Client: Which surface of the target does this nanobody cover? The target is a Nocardia protein containing a bifunctional DNA primase/polymerase N-terminal domain.

Target sequence: MDVATIWTTRWSPSVWTGAMRLMIELGRQVCALDMPSGIGGTIESAARSKGWTVPVFEYRPGQWLMFATPDRPVAESERRDLRQAGVTALDTGTLELPMPGVNSPYWHRHLHSVRPVPSRSQLVTLVLSETTDSRPE

Starting nanobody: EVQLVESGGGVVQPGGSLRLSCAASGFTLSDYYMAWYRQAAGIERELIASIFGSGLRIYVDSVKGRFTISRDNSENTMYLQMNSLRAEDTGLYYCARSERLDAPPDYWGQGTLVTVSS

Modelled complex:
């Protein structure tokens, strides 16, 4: 099963393909966090150690979208703390992205057919624990 | 000097199409978060579509499937193809530039008027 089919199967009808592009309607079945790749790399590593897979798309150099499943609204205090860390929660709108898979250099991590994707609250907790508790060296 | 100049607005019947252009000068358009906003009479400007970096495009629900944002980096120009236009699409359309995904725009164009009426 190719990666695009995993997306459309897991999150139908919120994710579909058309004109060689992946379309993602955010909010009901999938959401995203926008963050610097340095933070993203730390979070992806932490998620992987928990047995999760986090799809990752780099939409400009050093800036990542990380995808999760929505489970509860992001509290305003959480949004403020995320923003202070350079992280934005995206939970509305429809994204149009290049197709994931082979020959897709901007997709750094792919959705896996059997490994779970973390919930938004799990991913937010990781971000906040890794950024608000960090101290300058 | 940073400038954004919109063009392509006009009067069209419901179901019709228009293509808006936003010519940018004073900066490289692909280095920034670029967006189209619209403003109906008596309402605040609303974001309708954005285009970023490596080709990420974002649409609000009210325009998805009908509008397509694009850009031509060699012409330093952004476009909005609007199809299946409805009366509620009537308004002033602005292109805008931002430094961050969730930041308010730091530069705006003058706007181009789109009127959808039968």
């Amino acid at each position: 099963m190719d990666v695009a089919t995993i997306w459309t199967t897991r999150w139908s009808p919120s994710v579909w393909t058309g004109a060689m592009r992946l379309m993602i309607e955010l909010g009901r079945q999938v959401c995203a966090l926008d963050m610097p790749s340095g933070i993203g790399g730390t979070i992806e590593s932490a998620a992987r150690s928990k047995g999760w897979t986090v799809p990752v798309f780099e939409y400009r150099p050093g800036q990542w979208l990380m995808f999760a499943t929505p489970d509860r609204p992001v509290a305003e205090s959480e949004r403020r703390d995320l923003r202070q860390a350079g992280v934005t929660a995206l939970d509305t709108g429809t994204l149009e992205l290049p197709m994931p898979g082979v020959n897709s250099p901007y997709w750094h991590r792919h959705l896996h057919s059997v490994r779970p994707v973390p919930s938004r609250s799990q991913l937010v907790t990781l971000v906040l624990s890794e950024t608000t508790d960090s101290r300058p060296e | 000097e940073v400038q954004l100049v919109e063009s392509g607005g006009g009067v069209v019947q419901p179901g019709g199409s228009l293509r808006l252009s936003c010519a940018a000068s004073g900066f490289t358009l692909s280095d920034y978060y670029m967006a189209w906003y619209r403003q109906a009479a008596g309402i605040e400007r609303e974001l309708i579509a954005s285009i970023f970096g490596s080709g990420l495009r974002i649409y609000v629900d009210s325009v998805k499937g009908r509008f397509t944002i694009s850009r031509d980096n060699s012409e330093n120009t952004m476009y909005l193809q609007m199809n299946s236009l409805r009366a509620e699409d009537t308004g002033l359309y602005y292109c805008a530039r931002s430094e961050r995904l969730d930041a308010p725009p730091d530069y705006w164009g003058q706007g181009t008027l789109v009127t959808v009426s039968s």

Consultant: It covers a surface built mostly of strands. The binder's CDR2 pairs backbone to backbone with target T94 and E96 and rests against target Y59, L65, L95 and L97, while CDR3 reaches target D34, R83, T88 and L90. Numbering is sequential along each chain, with no antibody scheme, and both chains have a Y59. All structures and outcomes here come from a prediction model, and none is an experimental measurement.

Client: What does S54E do in the binder's CDR2?

Consultant: The calculation favors it, and it is kept. S54 hydrogen-bonds to the backbone of target E58 and Y59 and lies against target Y59 and Y106. The glutamate has no lasting contact, so the contacts do not explain the gain.

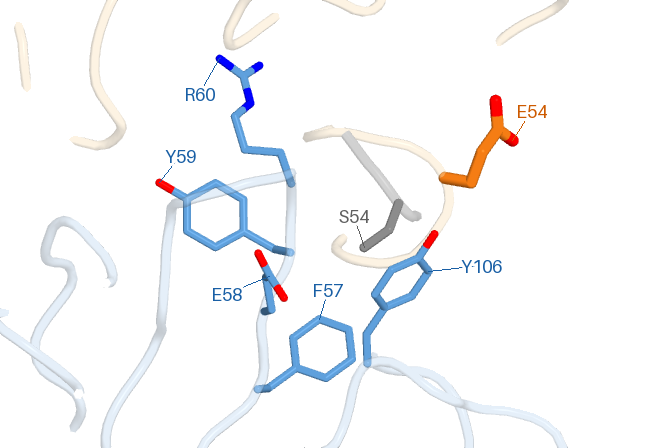
S54E near target F57, E58, Y59, R60 and Y106, with the old side chain gray, the new one orange and target residues blue. Each close-up shows one of several predicted models, with close polar atoms joined by dashes; the text counts only contacts that most of the models share.

Client: And G55A, next door?

Consultant: The modelled interaction gets stronger, so this change stays too. The backbone hydrogen bond to target R21 remains, and alanine adds packing against target F57, P98 and Y106. Its methyl group probably suits that nonpolar patch, although binder L56 loses contact with target L65, L95 and L97.

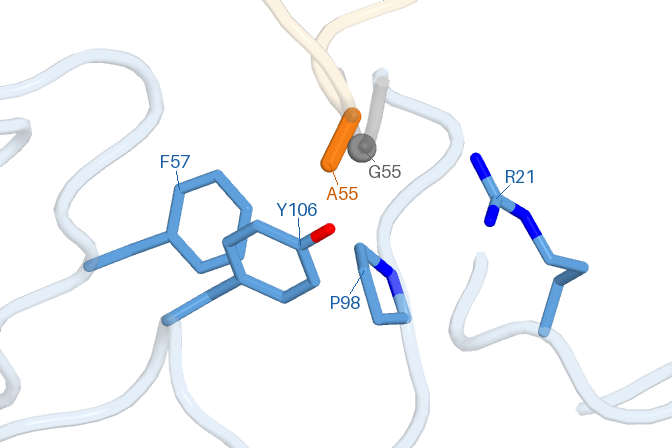
G55A with target R21, F57, P98 and Y106.

Client: How about R57L, also in CDR2?

Consultant: This mutant is disfavored by the calculation, and R57 stays. Leucine retains the backbone pairing and packing with target E96 but cannot form arginine's salt bridge to it. That bridge apparently outweighs any repulsion between the arginine and nearby target R21.

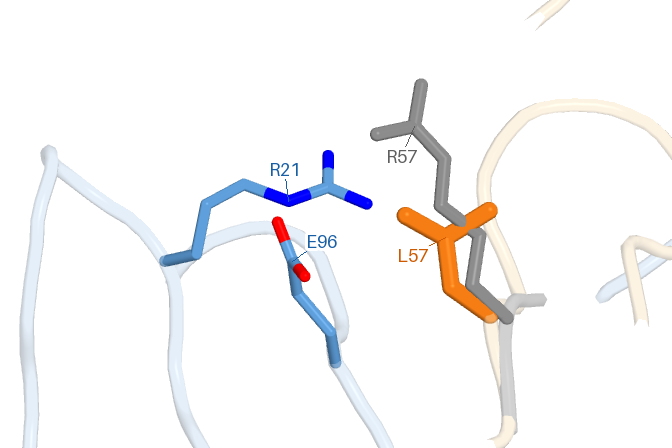
R57L beside target R21 and E96.

Client: What happens with D102Y in CDR3?

Consultant: It is predicted to be deleterious and is dropped. D102 forms a salt bridge with target R83 and touches target T88, whereas tyrosine leans on target L90. The new packing seems a poor exchange for the charge pair.

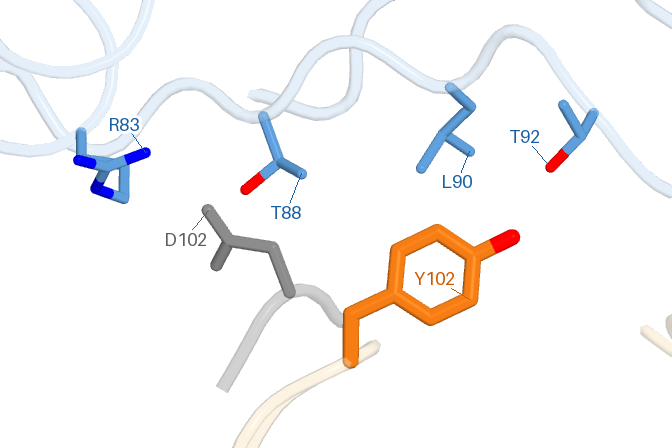
D102Y with target R83, T88, L90 and T92.

Client: And R100Y, in the same loop?

Consultant: The modelled interaction gets weaker, so R100 remains. Arginine only grazes target R83, G86 and T88, and tyrosine just brushes R83. Such faint contacts offer no clear reason for the loss.

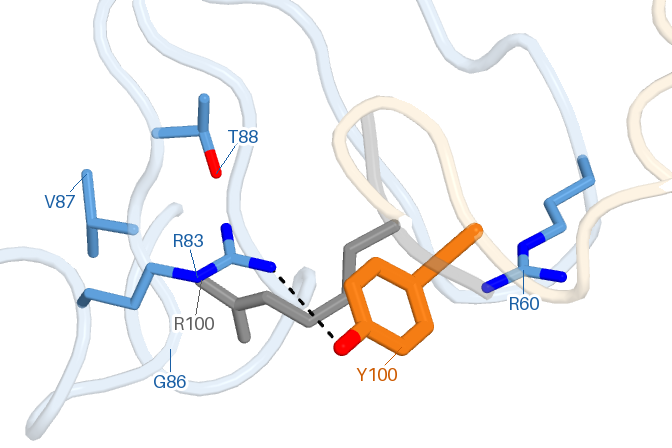
R100Y near target R60, R83, G86, V87 and T88.

Client: What does E54I do in CDR2?

Consultant: The calculation disfavors it, and E54 is retained. Glutamate merely skims target Y59 and Y106, while isoleucine makes a backbone hydrogen bond to the first and packs against the second. Neighboring contacts shift, with binder A55 losing target Y106. Both serine and isoleucine touch the target more than glutamate and fare worse, so direct contact is a poor guide here.

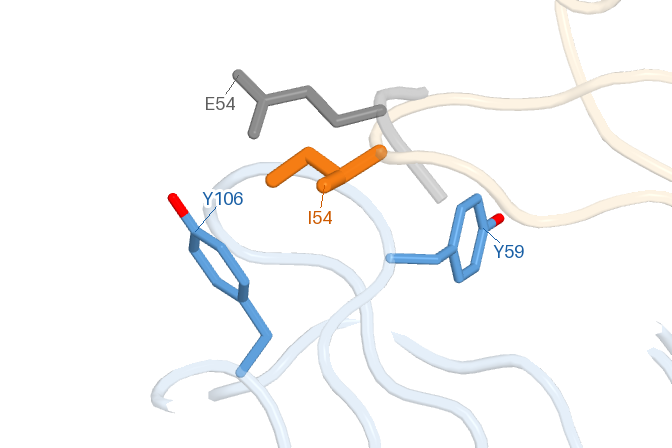
E54I beside target Y59 and Y106.

Client: How does L101R fare in CDR3?

Consultant: It is predicted to be beneficial and joins S54E and G55A in the best design so far. Like leucine, arginine packs against target D34 and L90, but it adds a salt bridge to D34 and a hydrogen bond to target T88. Its long stem probably stands in for leucine while its charged tip engages the polar neighbors.

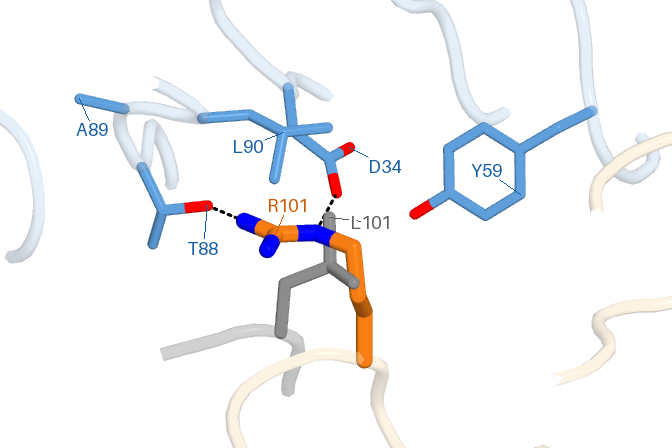
L101R with target D34, Y59, T88, A89 and L90.

Client: What about I58N in CDR2?

Consultant: The calculation strongly disfavors it, so I58 stays. Isoleucine rests against target L95, between the binder residues that pair with the target's strand. The mutant cannot be placed reliably on the target, leaving its contacts unknown, but a polar amide is plausibly a poor partner for that leucine.

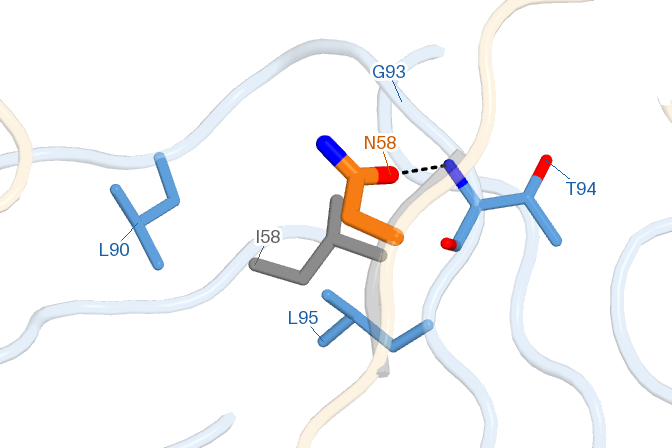
I58N near target L90, G93, T94 and L95.

Client: And R57L, now that L101R is present?

Consultant: The modelled interaction gets much weaker, and the change is set aside. Again the salt bridge to target E96 goes while the backbone pairing survives, and this time binder A55 also loses target F57. Both backgrounds suggest that the charge pair matters.

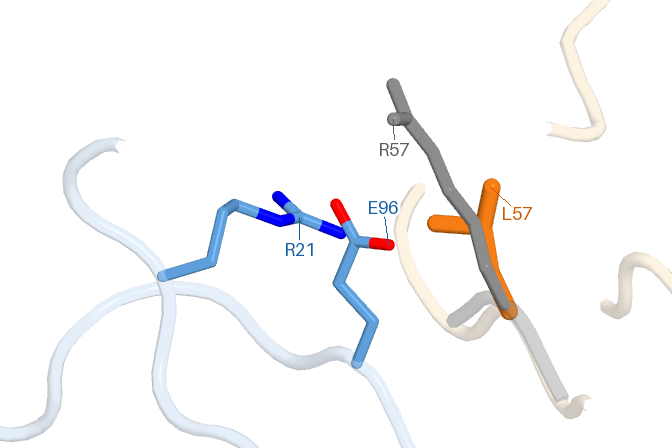
R57L with target R21 and E96.

Client: What comes of G53I in CDR2?

Consultant: It is predicted to be highly deleterious, and glycine is kept. G53 scarcely reaches target Y59, and isoleucine only brushes target Y59 and Y106, while binder A55 loses target F57. A branched side chain may distort the loop, though the contacts alone hardly explain so large a loss.

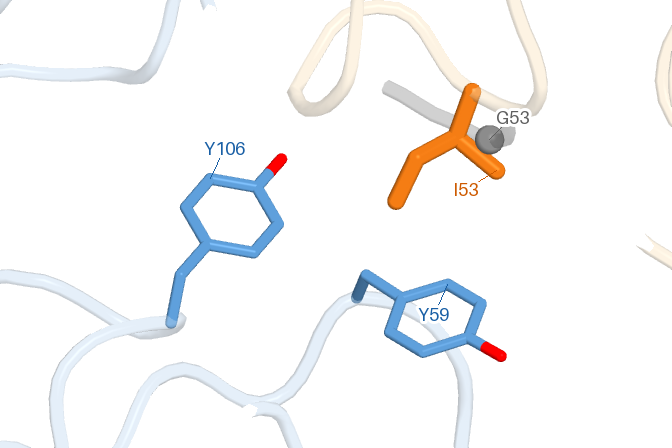
G53I beside target Y59 and Y106.

Client: How do D31R in CDR1 and F52Y in CDR2 fare together?

Consultant: The pair is favored by the calculation, and both changes carry forward. D31 grazes target R60, whereas R31 has no persistent partner. Either ring at binder position 52 lies against target Y59. The contacts leave the gain unexplained, and neither change can be credited alone.

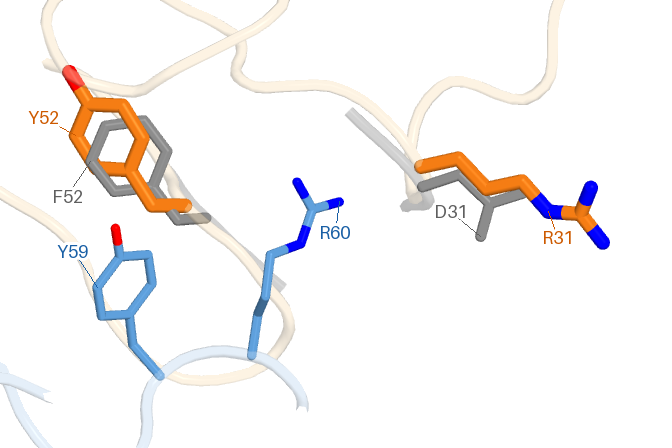
F52Y and D31R with target Y59 and R60.

Client: What if R101L restores the CDR3 leucine in this design?

Consultant: The modelled interaction weakens, so R101 stays. Leucine packs against target D34 and L90 but gives up the salt bridge to D34 and the hydrogen bond to target T88. Contacts also shift in CDR1 and CDR2, yet the swap in both directions points to the value of those polar bonds.

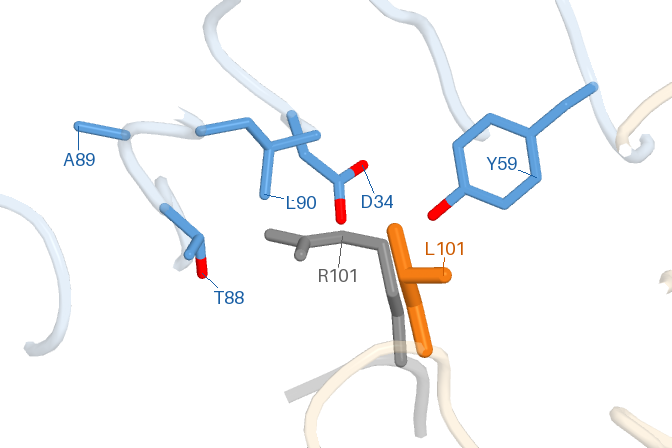
R101L near target D34, Y59, T88, A89 and L90.

Client: And L56W in CDR2?

Consultant: This mutant is heavily disfavored by the calculation and is discarded. In the best design so far, L56 nestles among target Y59, L65, L95 and L97. Tryptophan keeps only Y59 and L95, while binder Y52 loses target Y59 and binder Y33 loses its hydrogen bond to target R60. The ring is probably too large for this site.

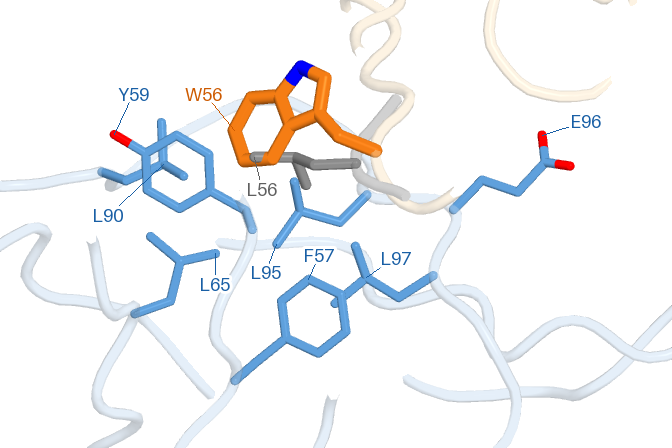
L56W among target F57, Y59, L65, L95 and L97.

Client: What does R101K do in CDR3?

Consultant: It is predicted to be strongly deleterious, and arginine remains. Lysine preserves the packing and salt bridge with target D34 but lacks the hydrogen bond to target T88, and binder D102 also loses its contact with T88. Positive charge alone seems insufficient, perhaps because arginine's broad guanidinium group can serve both partners at once.

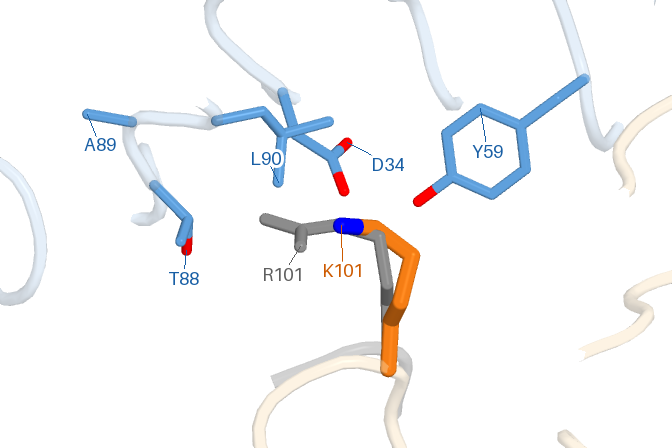
R101K with target D34, Y59, T88, A89 and L90.

Client: And Y59W in the binder's CDR2?

Consultant: The modelled interaction becomes far weaker, so tyrosine stays. Binder Y59 pairs with the backbone of target T94 and both hydrogen-bonds to and rests against target E96. With tryptophan, no dependable arrangement emerges, so the extra bulk and missing hydroxyl are only possible causes.

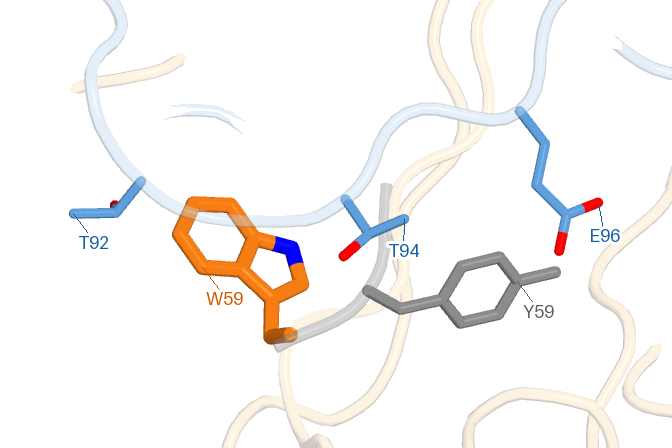
Binder Y59W near target T92, T94 and E96.

Client: Which design ranks highest overall?

Consultant: The one carrying D31R, F52Y, S54E, G55A and L101R. The calculation favors it over the start by a wide margin and predicts its interface with confidence.

Its sequence: EVQLVESGGGVVQPGGSLRLSCAASGFTLSRYYMAWYRQAAGIERELIASIYGEALRIYVDSVKGRFTISRDNSENTMYLQMNSLRAEDTGLYYCARSERRDAPPDYWGQGTLVTVSS

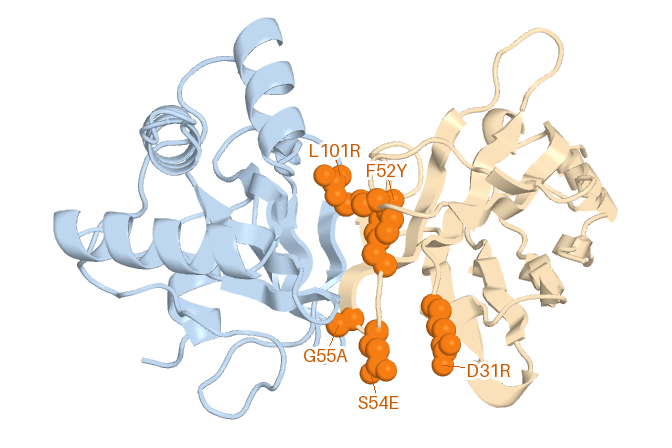
The whole final complex, with the target pale blue, the binder pale orange and side chains that differ from the start as orange spheres.

Client: What does this target want from a binder?

Consultant: The predictions favor a CDR2 that pairs with the target strand from T94 to E96. Along it, they prefer aliphatic binder L56 and I58 against the target's leucines, with binder R57 and Y59 offering a charge and a hydrogen bond to target E96. Earlier in that loop they favor small G53 and A55, plus E54 for unclear reasons. Aromatic binder Y33 and Y52 cover target Y59, though F52Y is supported only together with D31R.

In CDR3, the predictions favor matched charges, with binder R101 engaging target D34 and T88 and binder D102 facing target R83. They argue against added bulk at binder positions 53, 56 and 59, asparagine at 58, tyrosine at 100, lysine at 101, and trading the salt bridges at 57, 101 or 102 for nonpolar packing.